# Redesigning a nanobody against a putative phage phosphohydrolase

The target was a putative metal-dependent phosphohydrolase from unclassified Caudoviricetes, possibly just one domain of the protein.

Target sequence: MTQHYPLFWKWAHRFLSINNGQELYLLYTEPHRFYHNIDHIERLLGLMEEHVTNVDGRVLDILAAAILFHDAAYYINSKHNEELSAAYGAGKLRNQFNSSELNLLERIILATKSHTHSKWDHYLSLPMKAMLDFDLWDIGSDWNTFYQNTVKIRAEFGNVPTEEFARGRRAFFQTLLDSPRIFREFTDREEQARANLVREYDLLASDTFRKDLDTAAFQLRVSPK

Starting nanobody, numbered sequentially along the chain: QVQLVESGGGLVQAGGSLRLSCAASGSISSFNDIGWYRQAPGKQRELVAVILNDGKRPYADSVEGRSTISSDNAKNTVYLQLSSLKPEDTAVYYCNAAVVYGGGGGIGDDYWGQGTQVTVSS

Modelled complex:
């Protein structure tokens, strides 16, 4: 157990054996994870502890477990990372949660697969809405933080051609911008998030921006940790 | 568009084996991933196994050690071999193929088959 990532270890030790917690830690510290890594998990657990108050402790347990596992499987250019992550988490947690609780945990993880707003969104439970908001939290950051996160994501997709990356990222931004709202429960970041998405959507059309992004991402990939 | 047709389901005794097939109407090498899901009555659809475009083949814990996913690109077919079958493996099994457009947001296309029923009796 390390002194780094105190929230990760606090919640991992609550649900997992030492060996399973170390296995999960190793997944999130894989050297090719620049954004979807242990720092991401620590941040989301921090958001949960800050914002999800006055709920039943078992609901909080299920949300924390969902956060711990939601990116455990992260294969570049797979559409089914969330399904793989949910299956992995359910397998590791089968002795800690009953079948109803595991079903909710899996639904929370699977909810991170789609950011499409639907007419049924108001029927989502609080832990599902919170998970969706926290998973997108960073898009509502100041521009410099938003851009640095783009560099990290570009580095994870370093083997994807520049034009393909830009096209896919613009398509993703368009799905968020087409939604009547991005955030569901904790909505203060809505306008900043939309501003960031529009700004980078436009910049991604620029050859200079794409080259600068590729250079920054390459420097990140080759830098000593 | 791309069509996926599952076959090989049926009734089988516990401890038995089945080989499921998914025939695609187009080249399976053009997908980012292709694999198998299942849905038991009253439960959510869950992943069973997938072939990723980098060659990795993740399996759900529930079938780890009892299943093998494989492909025959010349026949545009993906197979799921299940052994040591248990009553809890009873489900409709679906083939899925996906294309991802890049960019980190999961945008792309999904194709699903109609499913094949597997029933495991005790």
């Amino acid at each position: 157990m390390t002194q780094h990532y105190p929230l990760f270890w606090k919640w991992a030790h609550r649900f997992l054996s030492i060996n399973n917690g170390q296995e999960l830690y190793l997944l999130y510290t894989e050297p090719h994870r620049f954004y979807h890594n242990i720092d991401h998990i620590e941040r989301l657990l921090g958001l949960m502890e800050e914002h999800v108050t006055n709920v039943d402790g078992r609901v909080l347990d299920i949300l924390a477990a969902a956060i711990l596992f939601h990116d455990a499987a992260y294969y570049i250019n797979s559409k089914h990372n969330e399904e793989l992550s949910a299956a992995y988490g359910a397998g590791k947690l089968r002795n800690q949660f009953n079948s109803s609780e595991l079903n909710l945990l899996e639904r929370i993880i699977l909810a991170t697969k789609s950011h499409t707003h639907s007419k049924w969104d108001h029927y989502l439970s609080l832990p599902m809405k919170a998970m969706l908001d926290f998973d997108l939290w960073d898009i509502g950051s100041d521009w410099n933080t938003f851009y640095q996160n783009t560099v990290k994501i570009r580095a994870e997709f370093g083997n994807v051609p520049t034009e393909e990356f830009a096209r896919g990222r613009r398509a993703f931004f368009q799905t968020l911008l087409d939604s009547p709202r991005i955030f569901r429960e904790f909505t203060d970041r809505e306008e900043q998030a939309r501003a960031n998405l529009v700004r980078e959507y436009d910049l991604l059309a620029s050859d200079t921006f794409r080259k600068d992004l590729d250079t920054a991402a390459f420097q990140l990939r080759v830098s000593p940790k | 568009q791309v069509q996926l047709v599952e076959s090989g389901g049926g009734l089988v005794q516990a401890g038995g084996s089945l080989r499921l097939s998914c025939a695609a109407s187009g080249s399976i090498s053009s997908f980012n991933d292709i694999g198998w899901y299942r849905q038991a009555p009253g439960k959510q659809r869950e992943l069973v196994a997938v072939i990723l475009n980098d060659g990795k083949r993740p399996y759900a814990d529930s079938v780890e050690g009892r299943s093998t996913i494989s492909s025959d690109n010349a026949k545009n077919t993906v197979y799921l071999q299940l052994s040591s079958l248990k009553p809890e493996d009873t489900a409709v099994y679906y083939c899925n193929a996906a294309v991802v457009y890049g960019g980190g947001g999961g945008i792309g296309d999904d194709y699903w088959g109609q499913g094949t029923q597997v029933t495991v009796s005790s």

All structures and binding changes here were computational predictions, not laboratory measurements.

## Trial 1

The binder received two swaps: P to L at position 58 in CDR2, and G to L at position 105 in CDR3. P58 had rested against target L84, while G105 only grazed target F172.

The pair was predicted to boost binding and became the parent, the design on which further swaps were made. L58 kept target L84 and added Y75, and L105 settled against target I153, F157 and F172. Binder N53 gained a hydrogen bond to target N77, while binder G106 lost one to target K79. Covering more hydrophobic surface probably helped, though neither leucine could be credited alone.

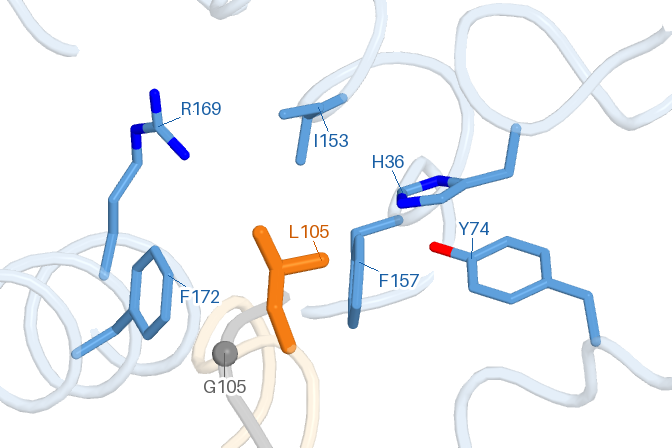
G to L at position 105 near target I153, F157 and F172, with the old side chain gray, the new one orange and target residues blue. The close-ups each come from a single predicted structure, whose polar contacts are dashed; the description keeps to bonds found in a majority of the models.

## Trial 2

The swaps were N to S at position 32 in CDR1 and L to T at position 52 in CDR2. N32 had brushed target N77, and L52 had packed against target Y75 and N77.

This combination was expected to hurt badly, so the parent stayed. No reliable binding pose emerged. Threonine may have covered the target's aromatic ring less well than leucine, but the effects could not be separated.

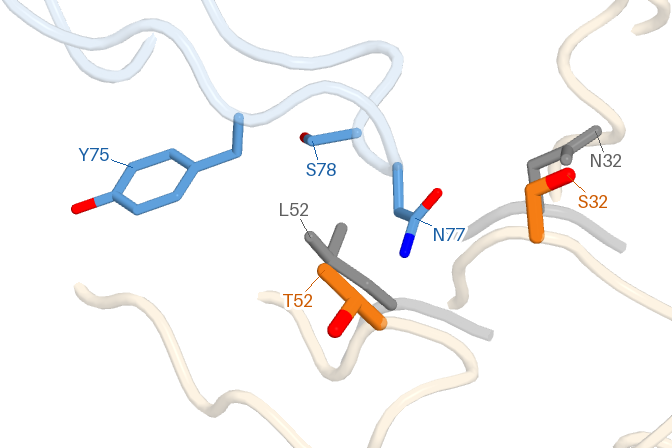
L to T at position 52 and N to S at position 32, with target Y75, N77 and S78.

## Trial 3

CDR3 changed from G to S at position 103 and G to D at position 104. Both glycines had lain lightly against target G168 and R169, with G103 also near F157 and F165, and G104 near F172.

The result was computed to be strongly unfavorable and was dropped. The binder could not be placed with confidence. Glycine fits tight spaces and unusual backbone angles, and this stretch may have needed either property.

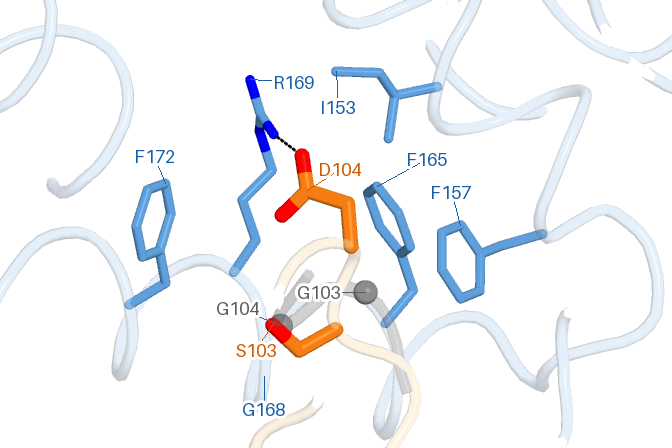
G to S at position 103 and G to D at position 104, with target F165, G168, R169 and F172.

## Trial 4

The swap was D to E at position 110 in CDR3, where the aspartate had leaned on target K79.

Predicted binding was essentially unchanged, and the parent was retained. The longer E110 formed a salt bridge with target K79, and binder G106 regained its backbone hydrogen bond to that lysine. Charge pairs often yield little when water competes for both partners, which may have applied here.

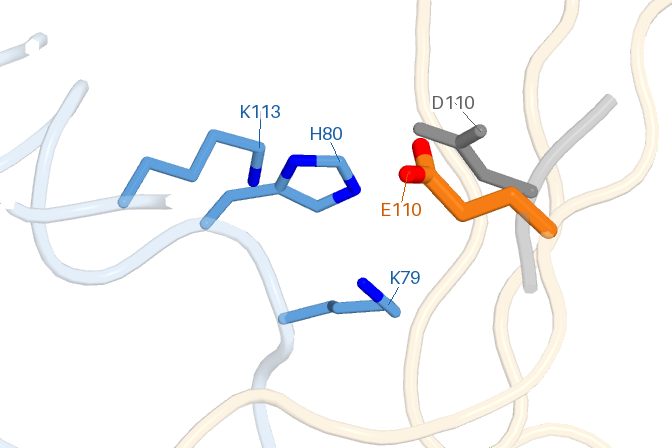
D to E at position 110, with target K79, H80 and K113.

## Trial 5

Next came G to Y at position 106, a CDR3 residue that had made only faint contact with target K79.

The swap was predicted to diminish binding and was not kept. Y106 packed against target G168, A171 and T175, but contacts shifted elsewhere. Binder N96 traded its hydrogen bond with target H80 for one with K79, and binder N53 lost its bond to target N77. Despite other new contacts, accommodating the ring may have cost more than it returned.

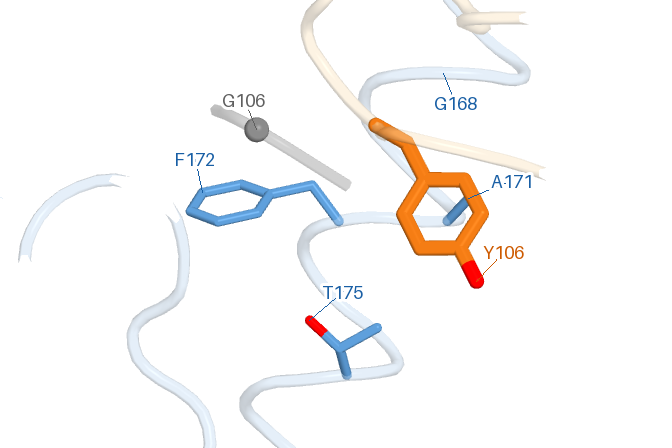
G to Y at position 106 near target G168, A171 and T175, with the old binder laid onto the new pose.

## Trial 6

The binder changed from L to R at position 105. The leucine had sat against target I153, F157 and F172.

Arginine was expected to hurt, leaving the parent in place. R105 gave up the hydrophobic cluster and formed salt bridges with target D71, E82 and D135. These apparently did not repay the lost packing and the cost of stripping water from charged groups.

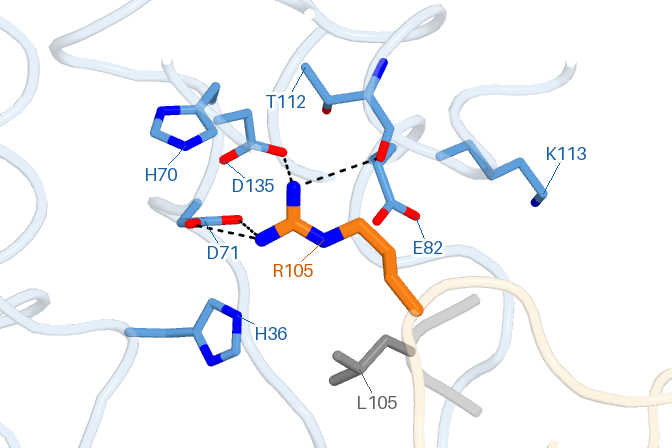
L to R at position 105, with target D71, E82 and D135.

## Trial 7

The same site was changed from L to I at position 105, again replacing the leucine that touched target I153, F157 and F172.

This swap was computed to be highly unfavorable and was discarded. It gave no dependable pose to explain the loss. Isoleucine is as large and as hydrophobic as leucine but branches nearer the backbone, so shape probably mattered as well as chemistry.

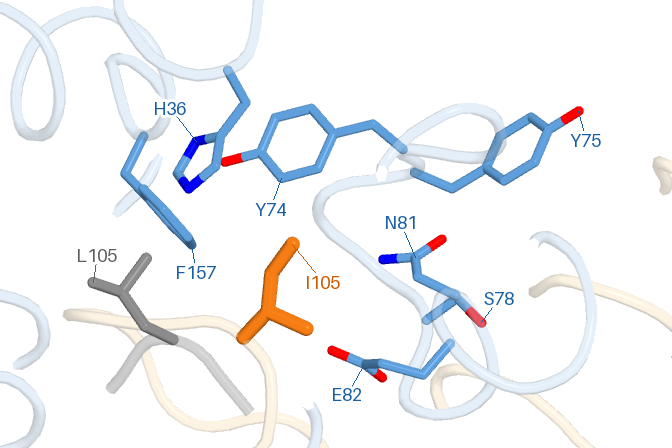
L to I at position 105, with target H36, Y74, E82 and F157.

## Trial 8

The swaps were R to T at position 57 in CDR2 and I to L at position 107 in CDR3. R57 had no lasting contact with the target, while I107 had packed against target F172.

Together they were expected to help, and this design became the parent. T57 also made no steady contact, whereas L107 spread across target A171, F172 and T175. A better fit to that helix was a plausible reason, though an indirect contribution from T57 remained possible.

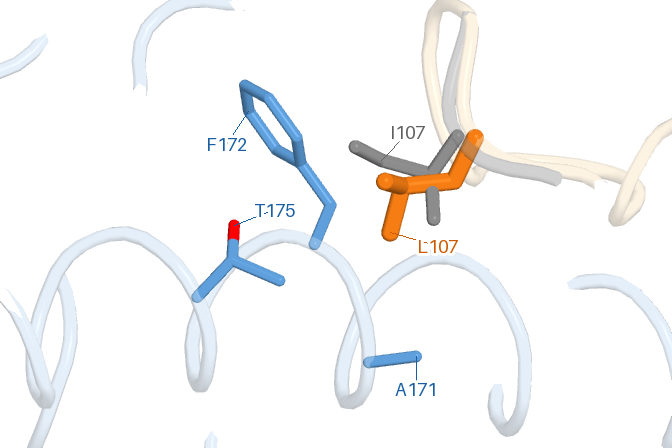
I to L at position 107, with target A171, F172 and T175.

## Trial 9

This trial paired D to S at position 33 in CDR1 with L to F at position 52. D33 had hydrogen-bonded to target S78, H80 and the backbone of K79. L52 had lain against target Y75, N77 and S78.

The pair was predicted to diminish binding sharply and was set aside. S33 kept only the bond to target H80, and F52 touched only target S78. Both swaps thus loosened the hold on one target loop, which probably outweighed a new salt bridge between binder D110 and target K79.

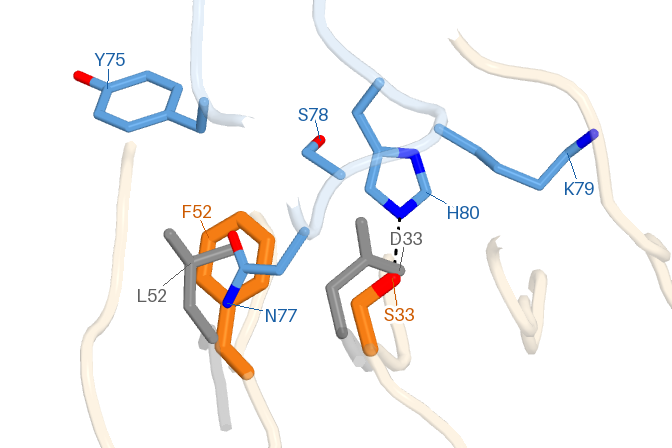
D to S at position 33 and L to F at position 52, with target Y75, N77, S78, K79 and H80.

## Trial 10

The swaps were L to G at position 52 and, in CDR3, G to A at position 108. L52 had covered target Y75, N77 and S78, while G108 had skimmed target K79.

They were expected to hurt severely, and the parent stood. The modelled pose was uncertain. Removing the leucine side chain could have left a gap against the target loop, although alanine might also have constrained CDR3.

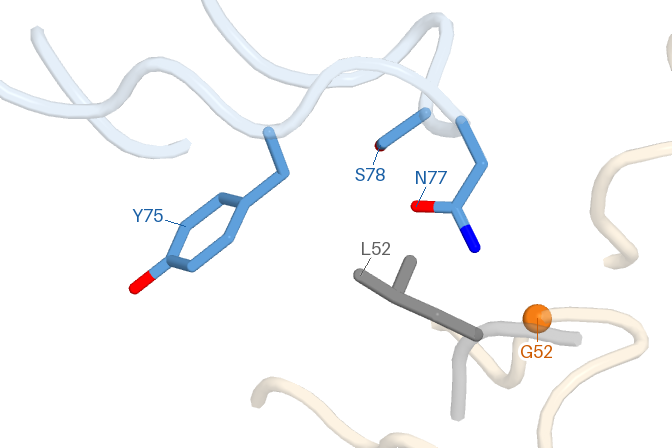
L to G at position 52, with target Y75, N77 and S78.

## Trial 11

CDR3 received G to K at position 102 and G to W at position 103. G102 had hovered near target F157, V160, E164, F165, G168 and R169. G103 had formed a backbone-to-backbone hydrogen bond with target R169.

A large drop in binding was predicted, so neither swap was kept. No trustworthy pose was found. Long or bulky side chains may have pushed the loop away from the target helix.

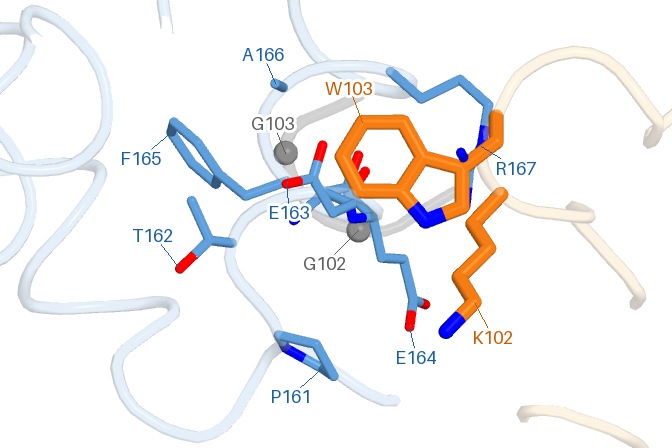
G to K at position 102 and G to W at position 103, laid onto the earlier design's pose near target E164, F165 and A166.

## Trial 12

Here L to S at position 52 accompanied D to E at position 110. L52 had contacted target Y75, N77 and S78, and D110 had been at the edge of target K79 and H80.

The combination was computed to be very unfavorable and was abandoned. Its placement on the target was unresolved. Because E110 alone had been neutral in an earlier parent, losing the packing of L52 was the likelier cause.

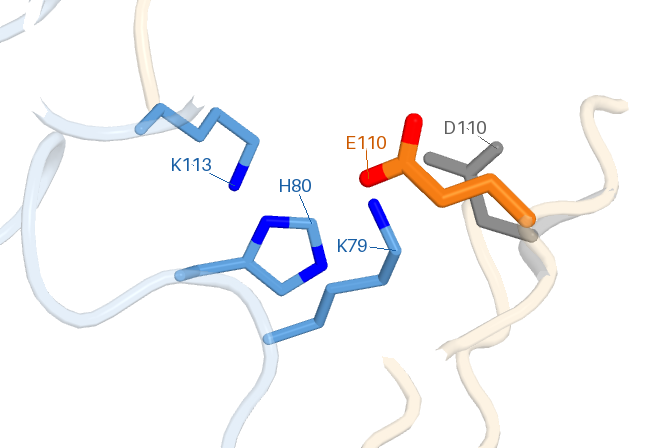
D to E at position 110, laid onto the earlier design's pose near target K79 and H80.

## Trial 13

The single swap was G to Y at position 102. The glycine had made only glancing contacts around target F157, V160 and E164 to R169.

Tyrosine was predicted to boost binding and was carried into the new parent. Y102 packed against target I76, N77, F157, V160 and E164, and binder D54 gained a hydrogen bond to target N77. The ring appeared to fill open space, linking the target loop held by CDR2 to the surface under CDR3.

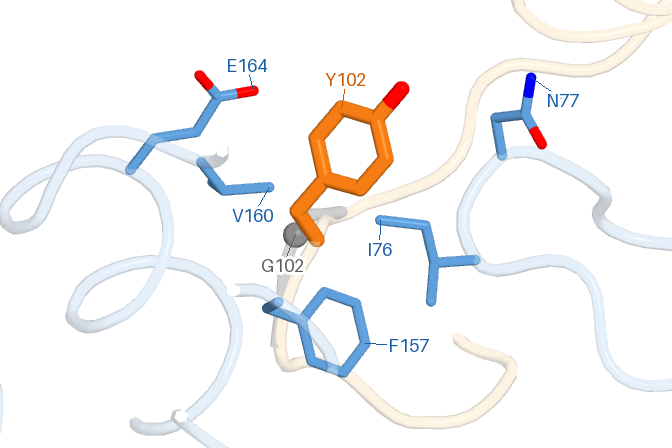
G to Y at position 102, with target I76, N77, F157, V160 and E164.

## Trial 14

The swaps were N to V at position 32 and, in CDR2, N to S at position 53. N32 had lightly touched target N77, to which N53 was hydrogen-bonded.

These changes were expected to hurt greatly, and the parent was unchanged. The complex could not be modelled confidently. Serine may have been too short to keep the bond, and valine offered no polar substitute.

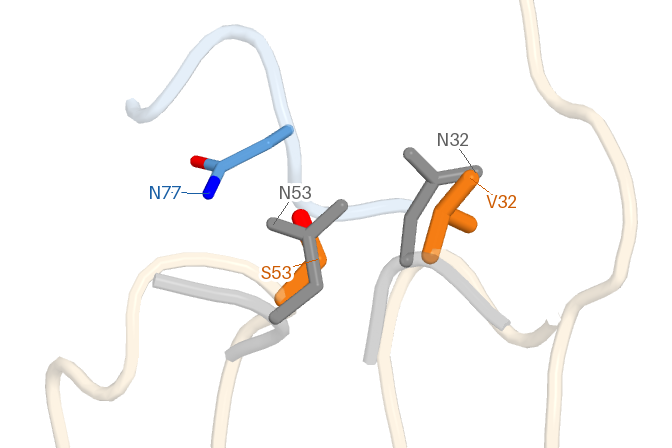
N to V at position 32 and N to S at position 53, laid onto the earlier design's pose near target N77.

## Trial 15

This time G to W at position 103 was made alone. G103 had loosely bordered target F157, F165, G168, R169 and F172.

Predicted binding diminished steeply, so glycine stayed. There was no convincing pose, and crowding or backbone strain were plausible causes. Tryptophan could therefore have accounted for the loss in trial 11, leaving the effect of K102 unknown.

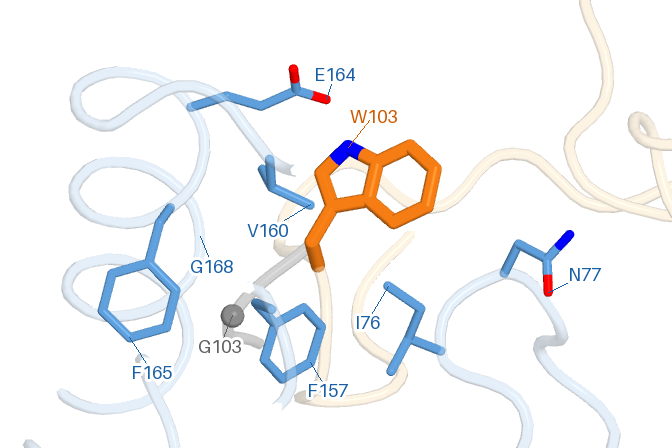
G to W at position 103, laid onto the earlier design's pose near target F157, F165 and G168.

## Trial 16

The binder changed from N to L at position 53, where asparagine had hydrogen-bonded to target N77.

The swap was computed to be unfavorable and was not adopted. L53 scarcely reached target N77, and binder L52 and D54 lost their contacts with it too. Binder N32 and Y102 formed new hydrogen bonds to that residue, but these apparently did not make up for the weakened CDR2 network.

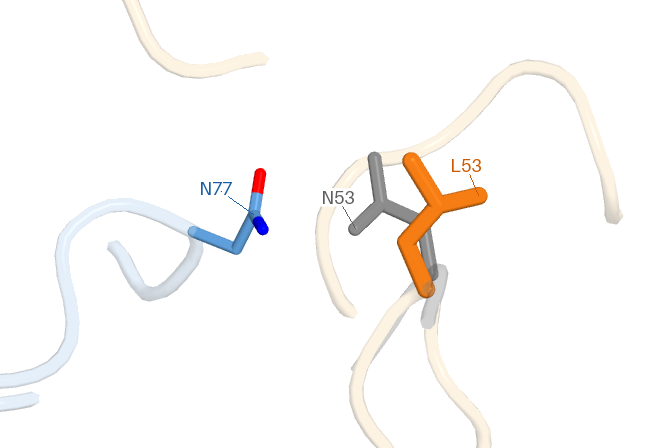
N to L at position 53, with target N77.

## Trial 17

CDR3 changed from V to Y at position 100 and G to N at position 103. V100 had packed against target S78 and K79, while G103 had grazed target F157, F165, G168, R169 and F172.

The pair was predicted to diminish binding greatly and was left behind. No credible pose resulted. As in every variant that replaced G103, lost room or flexibility was a possible cause, but Y100 might also have crowded the target loop.

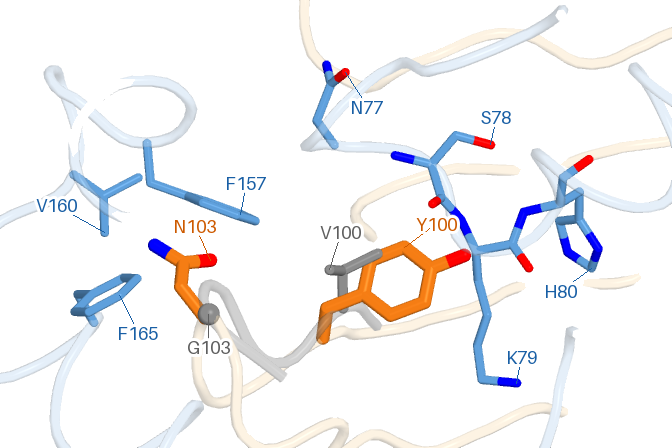
V to Y at position 100 and G to N at position 103, laid onto the earlier design's pose near target S78, K79 and F165.

## What this target wants from a binder

The best design came from trial 13 and differed from the start by T57, L58, Y102, L105 and L107. Its interface was modelled confidently, and it was predicted to bind far better than the starting nanobody.

Final sequence: QVQLVESGGGLVQAGGSLRLSCAASGSISSFNDIGWYRQAPGKQRELVAVILNDGKTLYADSVEGRSTISSDNAKNTVYLQLSSLKPEDTAVYYCNAAVVYYGGLGLGDDYWGQGTQVTVSS

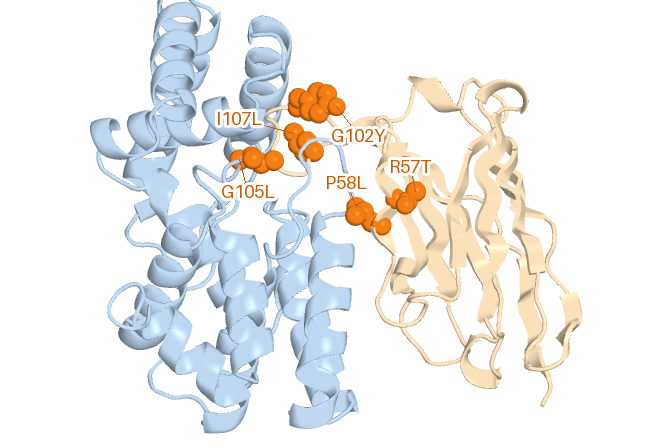
The final complex, with the target pale blue, the binder pale orange and side chains that differ from the start as orange spheres.

The predictions favored a polar grip on the target loop from Y75 to H80. Binder D33, Y37, N53, D54 and N96 supplied the hydrogen bonds, surrounded by packing from L52, L58 and V100. Binder L47 and L58 also covered target L84.

On the neighboring surface, they favored well-shaped hydrophobic and aromatic side chains: binder Y102 between target I76 and V160, L105 against target I153, F157 and F172, and L107 against target A171 and T175.

They argued against arginine or isoleucine at binder position 105, tyrosine at 106 and leucine at 53. Keeping binder L52 and G103 also looked prudent, since every variant replacing either fared far worse, although only tryptophan at 103 was tested alone. New salt bridges brought no predicted gain by themselves, so the predictions favored filling open space while preserving the existing hydrogen bonds.